User: The target is a bacterial Mth938-like domain-containing protein, with this sequence: MIPRIEDYSFGRIVISGKTYTSDVKIILDRIVPNWWRREGHYLHPEDIEDILASEAEVLVVGTGAYGVMKIDPAVKEACAQRGMRLEAYKTAEAVKRFNALAEAGEKVAGAFHLTC

The starting minibinder is: HDEEEEERIRRKVDDLMEDFEYYIEHEELSEDSERVRVLRELLNALKRVAEGEDSEEALERAIARAERVMPDDGYAKAIVELAKELLERRRRRQ

Predicted starting complex, target first:
Amino acid sequence: MIPRIEDYSFGRIVISGKTYTSDVKIILDRIVPNWWRREGHYLHPEDIEDILASEAEVLVVGTGAYGVMKIDPAVKEACAQRGMRLEAYKTAEAVKRFNALAEAGEKVAGAFHLTC
Amino acid sequence: HDEEEEERIRRKVDDLMEDFEYYIEHEELSEDSERVRVLRELLNALKRVAEGEDSEEALERAIARAERVMPDDGYAKAIVELAKELLERRRRRQ
Repeated sequence: MIPRIEDYSFGRIVISGKTYTSDVKIILDRIVPNWWRREGHYLHPEDIEDILASEAEVLVVGTGAYGVMKIDPAVKEACAQRGMRLEAYKTAEAVKRFNALAEAGEKVAGAFHLTC
Repeated sequence: HDEEEEERIRRKVDDLMEDFEYYIEHEELSEDSERVRVLRELLNALKRVAEGEDSEEALERAIARAERVMPDDGYAKAIVELAKELLERRRRRQ
């Protein structure tokens, strides 16, 4: 079962009853905590290689509470090569979108930047 | 194991320090505001302890000041939570 995001606030996300205070990925039924990126506010394809190798059909990216994280155009290309749609939002909106897709039965992955 | 956790904490410190300028811009704060001074002191104290300096008391004071001045601020709370985690790990090893 794809876990649901119960709450989000700056720097804090609650998933399936557990609180995370570092960036986090959800890859179908697996939660990957402590998601570190080479550049804190810039998403590269290597930061999501595990998602790209998964069976997910849509990736929802949370770009931070202030939307500061940029997404390398190569990320969209890499997703497209895997038949995966990329959607990006400020993290509060990304959380809602992720839950909506999971509830609709979509094969969704999420990558969430929690701070700026 | 322990080295991985220390590196994780240092990376989180660096990420939060990187957020500082974005936070100031978004909140439209002046460099002279009390919130900016409190955050700068807290981040600097946190960085020094994370790098191995024996300055835990300064970090504790910075935490207390941040909690008094900006108790409901999400950015400040994120920094305080990490700082408290670092201090707790230091006490276990001492």

Expert: All the structures and effects discussed here are model predictions, and none has been tested by experiment.

User: What does K84R, in helix 4 of the binder, do?

Expert: Predicted binding is essentially unchanged. The substitution keeps the positive charge, and neither lysine nor arginine makes lasting contact with the target. The starting design remains the current lead.

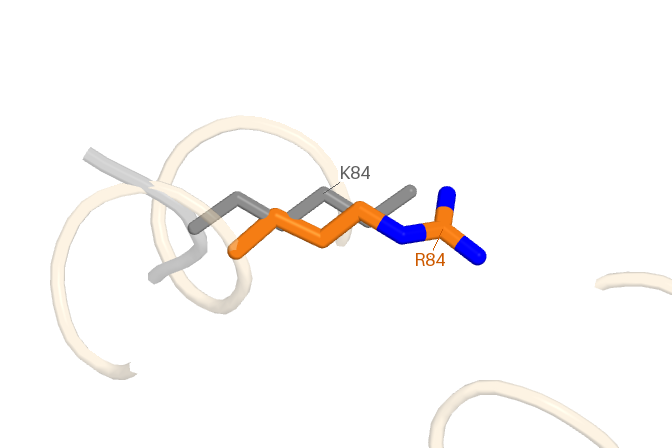
K84R, with the old side chain gray and the new one orange; target residues, blue in these close-ups, are too distant to be drawn here. Each close-up shows one of several predicted models, with close polar atoms joined by dashes; the discussion ignores those that don't recur across predictions.

User: What about A78G, in the same helix?

Expert: It is predicted to weaken binding greatly, and the variant has no reliable bound pose. A78 has no stable contact with the target, so a lost interaction does not explain this. Glycine may destabilize the helix, though any such cost could depend on its neighbors.

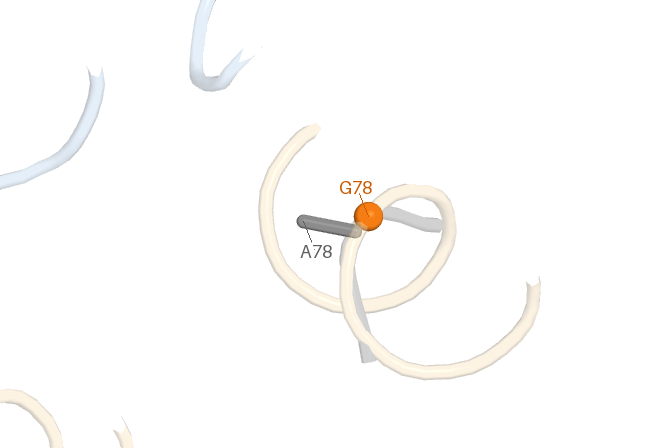
A78G laid onto the earlier pose, with no target residue near enough to draw.

User: And E88R, further along helix 4?

Expert: The prediction stays about level. Although the charge is reversed, neither side chain engages the target, so the starting design is kept.

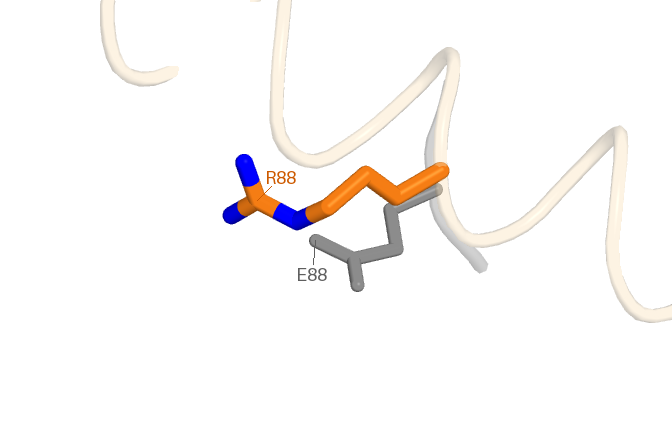
E88R, with no target residue near enough to draw.

User: How does Y22I, in helix 1, fare?

Expert: It makes little difference to predicted binding and is not adopted. The binder's Y22 rests against the target's H41, V68 and C116. The smaller isoleucine keeps V68 and C116 but loses H41, so the aromatic ring seems dispensable here.

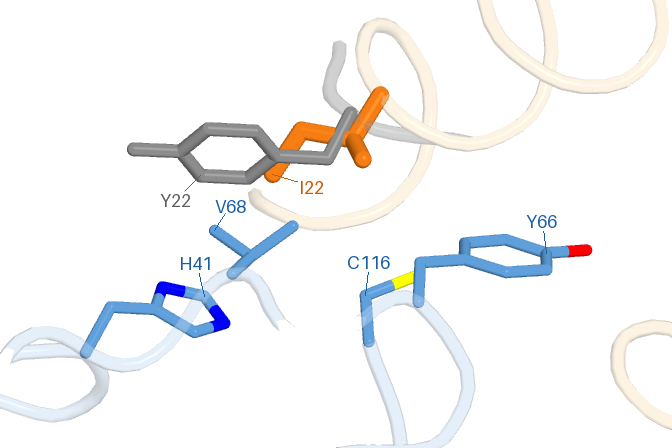
Y22I with target residues H41, Y66, V68 and C116.

User: What happens with Y75F+A78G, both in helix 4?

Expert: The modelled interface improves, and this variant becomes the current lead. Y75 lies against the target's F10, whereas phenylalanine reaches both F10 and T115. G78 just grazes the target's T21. Elsewhere, the binder's R8 gains contact with W36, D19 with T115 and Y22 with Y66, while K12 loses a hydrogen bond to T21 and Y22 leaves H41.

Removing the tyrosine hydroxyl may let the ring settle into a nonpolar spot. Since A78G alone does so poorly, the gain presumably comes from F75 or from the combination, but Y75F is not examined by itself.

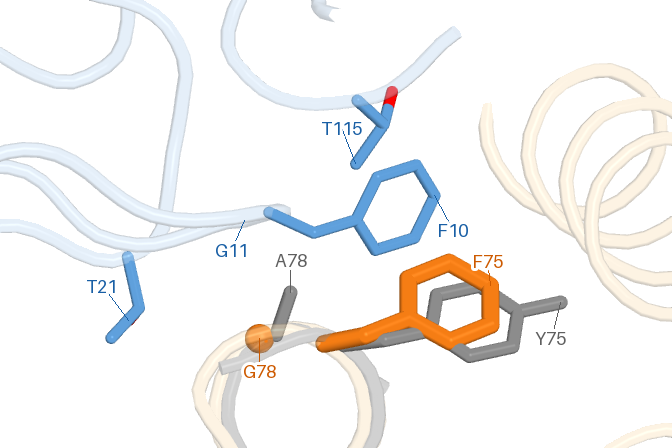
Y75F+A78G, with the old binder laid onto the new pose beside target residues F10, G11, T21 and T115.

User: What does Y23A+H26E, in helix 1, do to that lead?

Expert: Predicted binding is sharply diminished, with no convincing pose. In the lead, Y23 lies against the target's F10 and Y66, and H26 also meets Y66. Alanine removes one ring and glutamate replaces the other with a negative charge, probably leaving this aromatic patch poorly covered. The share of each substitution is unknown.

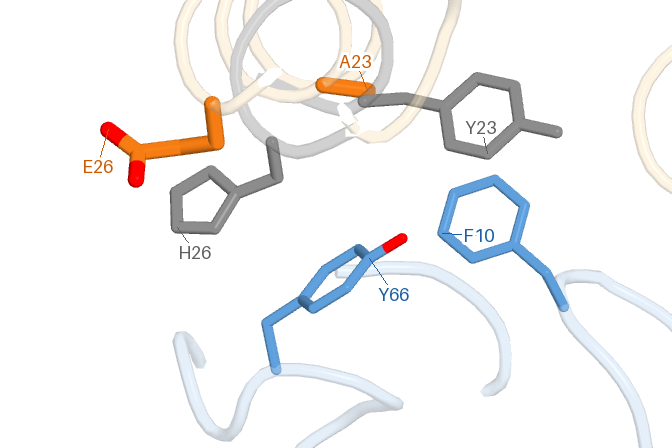
Y23A+H26E laid onto the earlier pose, with target residues F10 and Y66.

User: What about Y22I, now alongside F75 and G78?

Expert: This time it comes out ahead in the prediction and is carried forward. Y22 touches the target's Y66, V68 and C116, while isoleucine keeps only Y66 and C116. With no contact gained, the reason is unclear, though a compact hydrophobic side chain may suit the adjusted pose. The same substitution can evidently be neutral in one background and helpful in another.

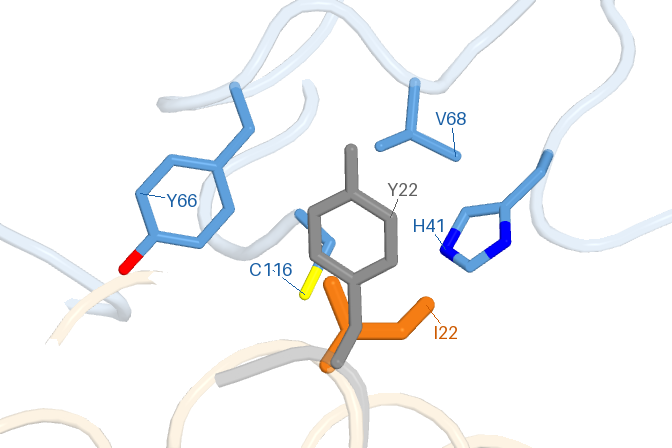
Y22I with target residues H41, Y66, V68 and C116.

User: How does D19E+F75L compare?

Expert: The modelled interface deteriorates badly, leaving no dependable pose. The binder's D19, in helix 1, hydrogen bonds to the target's H41 and T115 and nestles against T115 and C116. Glutamate keeps the charge, but its extra carbon could misplace the carboxylate. Leucine meanwhile removes the ring that meets F10 and T115. Either change could be responsible.

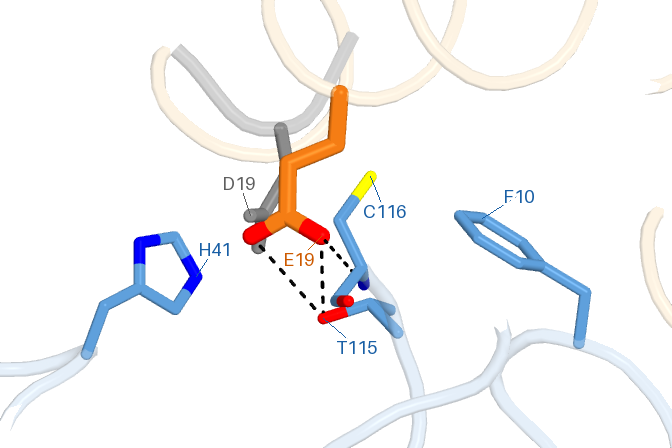
D19E with target residues F10, H41, T115 and C116.

User: And D19L+D72E?

Expert: This variant falls far behind in the prediction and has no trustworthy pose. Leucine is close to aspartate in size, but its side chain cannot hydrogen bond to the target's H41 or T115. The binder's D72, in a loop, only brushes the target's R12. That makes position 19 the likelier cause, although the pairing leaves it unproven.

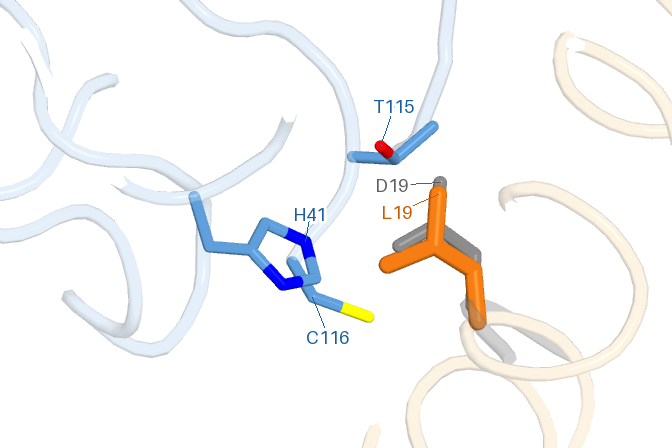
D19L laid onto the earlier pose, with target residues H41, T115 and C116.

User: What does F75L do on its own?

Expert: It is predicted to weaken binding severely. Leucine still meets the target's F10 but no longer reaches T115, and the binder's R8 and K12 both lose contact with W36. Hydrophobicity alone appears insufficient, and a broad, flat ring may be needed to span this site. F75L could therefore account for the earlier D19E+F75L result, leaving the effect of D19E open.

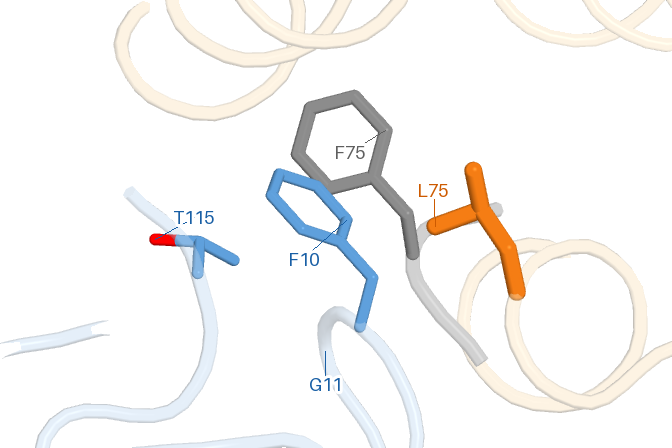
F75L with target residues F10, G11 and T115.

User: What about E18F, in helix 1?

Expert: E18F is predicted to boost binding and joins the current lead. Glutamate touches only the target's H41, whereas phenylalanine extends across H41, V68 and C116. The binder's L82 also picks up contact with W36. A ring plausibly covers this largely nonpolar patch better than a carboxylate, which is costly to shield from water. It also restores contact with V68, which was given up with Y22I.

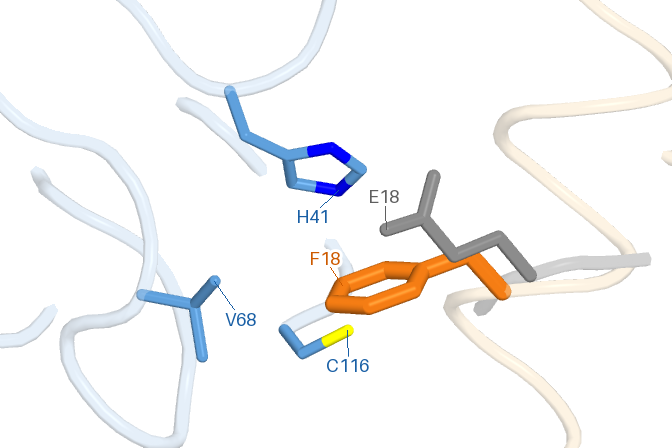
E18F with target residues H41, V68 and C116.

User: How does F75T fare?

Expert: The modelled interface deteriorates greatly, and no credible pose emerges. Threonine is short, partly polar and less suited to a helix, and it is unlikely to bridge the target's F10 and T115 as F75 does. Together with the leucine result, this suggests that the position needs an aromatic ring.

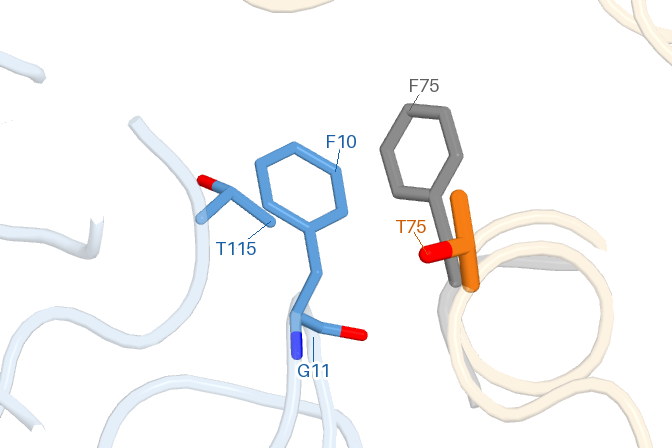
F75T laid onto the earlier pose, with target residues F10, G11 and T115.

User: What happens with I22Y+G78S?

Expert: It comes out behind in the prediction, so I22 and G78 stay. Tyrosine adds the target's V68 to the Y66 and C116 contacts of isoleucine. Serine hydrogen bonds to the backbone of the target's T21, which glycine only skims, and the binder's Y23 gains contact with Y66.

These added contacts do not explain the decline. It agrees with the earlier preference for isoleucine once F75 and G78 are present, but serine may contribute too.

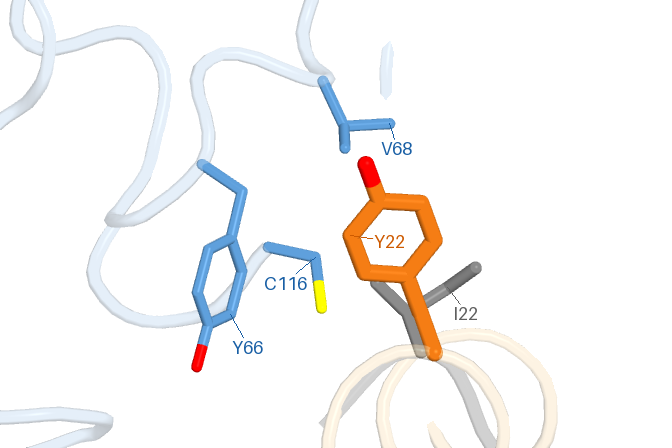
I22Y with target residues Y66, V68 and C116.

User: And K12R+G74N?

Expert: The pair is predicted to diminish binding drastically, with no reliable pose. The binder's K12, in helix 1, leans on the target's W36, and arginine keeps its charge while adding bulk. G74, in helix 4, sits very lightly against the target's F10, G11, R12 and T21. There may be no room for asparagine at such a close approach, though the two effects cannot be separated.

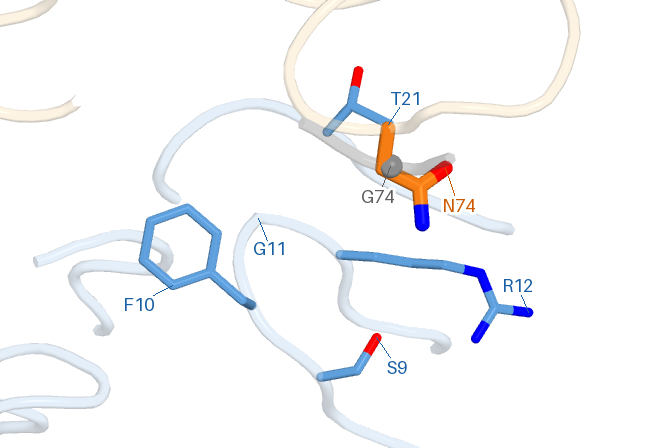
G74N with target residues S9, F10, G11, R12 and T21.

User: What does D19Y+I22Y do?

Expert: The variant lands far behind in the prediction, without a well-defined pose. It replaces the small carboxylate that hydrogen bonds to the target's H41 and T115 with a bulky ring, and enlarges the neighbor that meets Y66 and C116. Other designs with Y22 do hold a pose, which points toward D19Y or toward crowding between the two tyrosines.

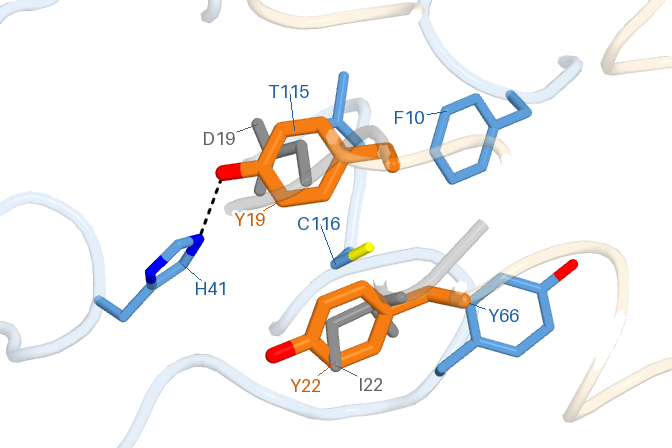
D19Y+I22Y with target residues F10, H41, Y66, T115 and C116.

User: How about D15E+K77R, in helices 1 and 4?

Expert: This is predicted to weaken binding and is set aside. D15 rests on the target's H41. The longer glutamate keeps that contact, adds G40 and forms a salt bridge with R37, but also approaches the target's negatively charged D23. At position 77, arginine touches T21 as lysine does, yet comes near the target's positively charged R12. Repulsion at either site may outweigh the new salt bridge.

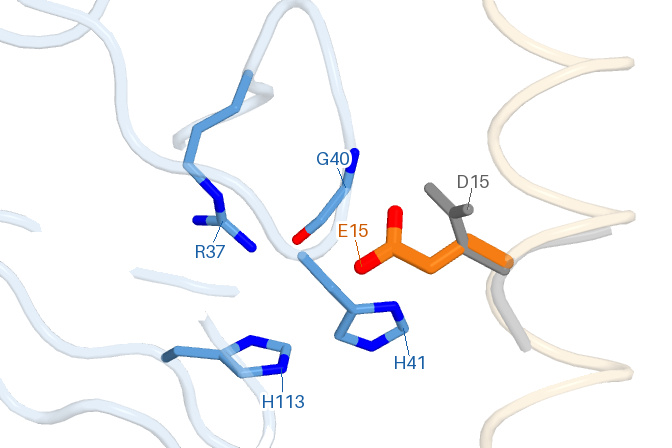
D15E with target residues R37, G40, H41 and H113.

User: What is the effect of L16Y+S30D?

Expert: The pair is predicted to strengthen binding, and the variant becomes the current lead. L16, in helix 1, has no persistent contact with the target, while tyrosine just reaches the target's T21 and S22. Position 30, in a loop, makes no lasting contact as either serine or aspartate. The binder's K12 and L82 also lose their contacts with W36. These changes offer no clear explanation, and neither substitution can be credited alone.

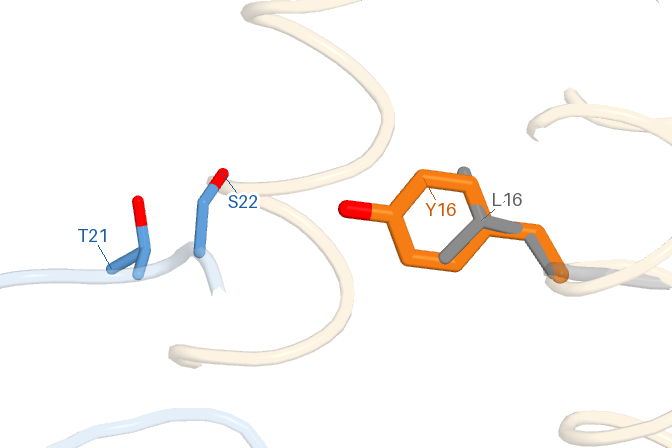
L16Y with target residues T21 and S22.

User: And D19W?

Expert: The modelled interface deteriorates severely, with no dependable pose, so D19 stays. Tryptophan cannot reproduce the carboxylate's hydrogen bonds to the target's H41 and T115, and is probably too large for the space beside C116. As a single substitution, it gives the clearest evidence that this position matters.

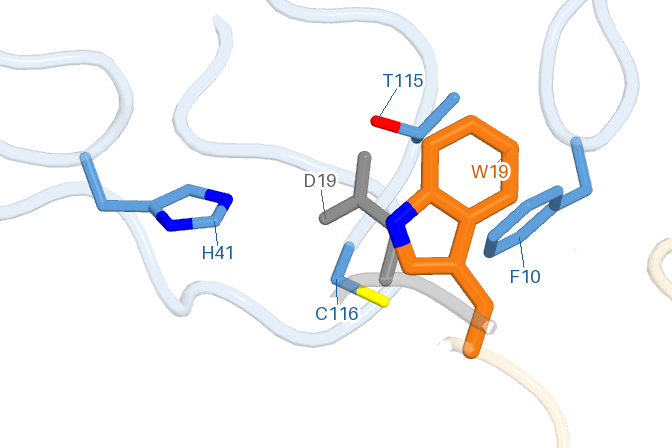
D19W with target residues F10, H41, T115 and C116.

User: Which design is best overall?

Expert: The current lead, carrying L16Y+E18F+Y22I+S30D+Y75F+A78G, comes out far ahead of the start in the prediction, and its interface is modelled with confidence. Its sequence is: HDEEEEERIRRKVDDYMFDFEIYIEHEELDEDSERVRVLRELLNALKRVAEGEDSEEALERAIARAERVMPDDGFAKGIVELAKELLERRRRRQ

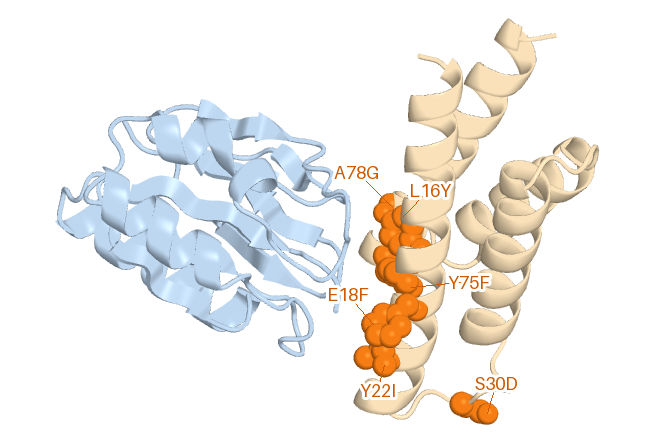
The final complex, with the target pale blue, the binder pale orange and the side chains that differ from the start as orange spheres.

User: What does this target want from a binder?

Expert: The predictions favor a small polar anchor surrounded by hydrophobic and aromatic side chains, presented by helices 1 and 4. The anchor is the binder's D19, hydrogen bonded to the target's H41 and T115. Around it, they favor phenylalanine at 75 against F10 and T115, phenylalanine at 18 against H41 and V68, and isoleucine at 22 against Y66 and C116. The binder's Y23 and H26 cover the target's F10 and Y66, respectively, and seem worth keeping, though they are only changed together.

Around the edge, the binder's R8 rests on W36 and D15 on H41, while R11 hydrogen bonds to the backbone of R38, E27 to Y66 and E81 to T21. Glycine appears to suit position 74, and is accepted at 78 alongside F75 but not Y75. Y16 and D30 are favored as a pair, for unclear reasons, while the substitutions at 84 and 88 matter little.

The predictions argue against replacing D19, especially with something bulky, against smaller nonaromatic residues at 75, and against removing both rings at 23 and 26. More tentatively, they disfavor a larger residue at 74, and longer charged side chains at 15 and 77 that approach like charges on the target.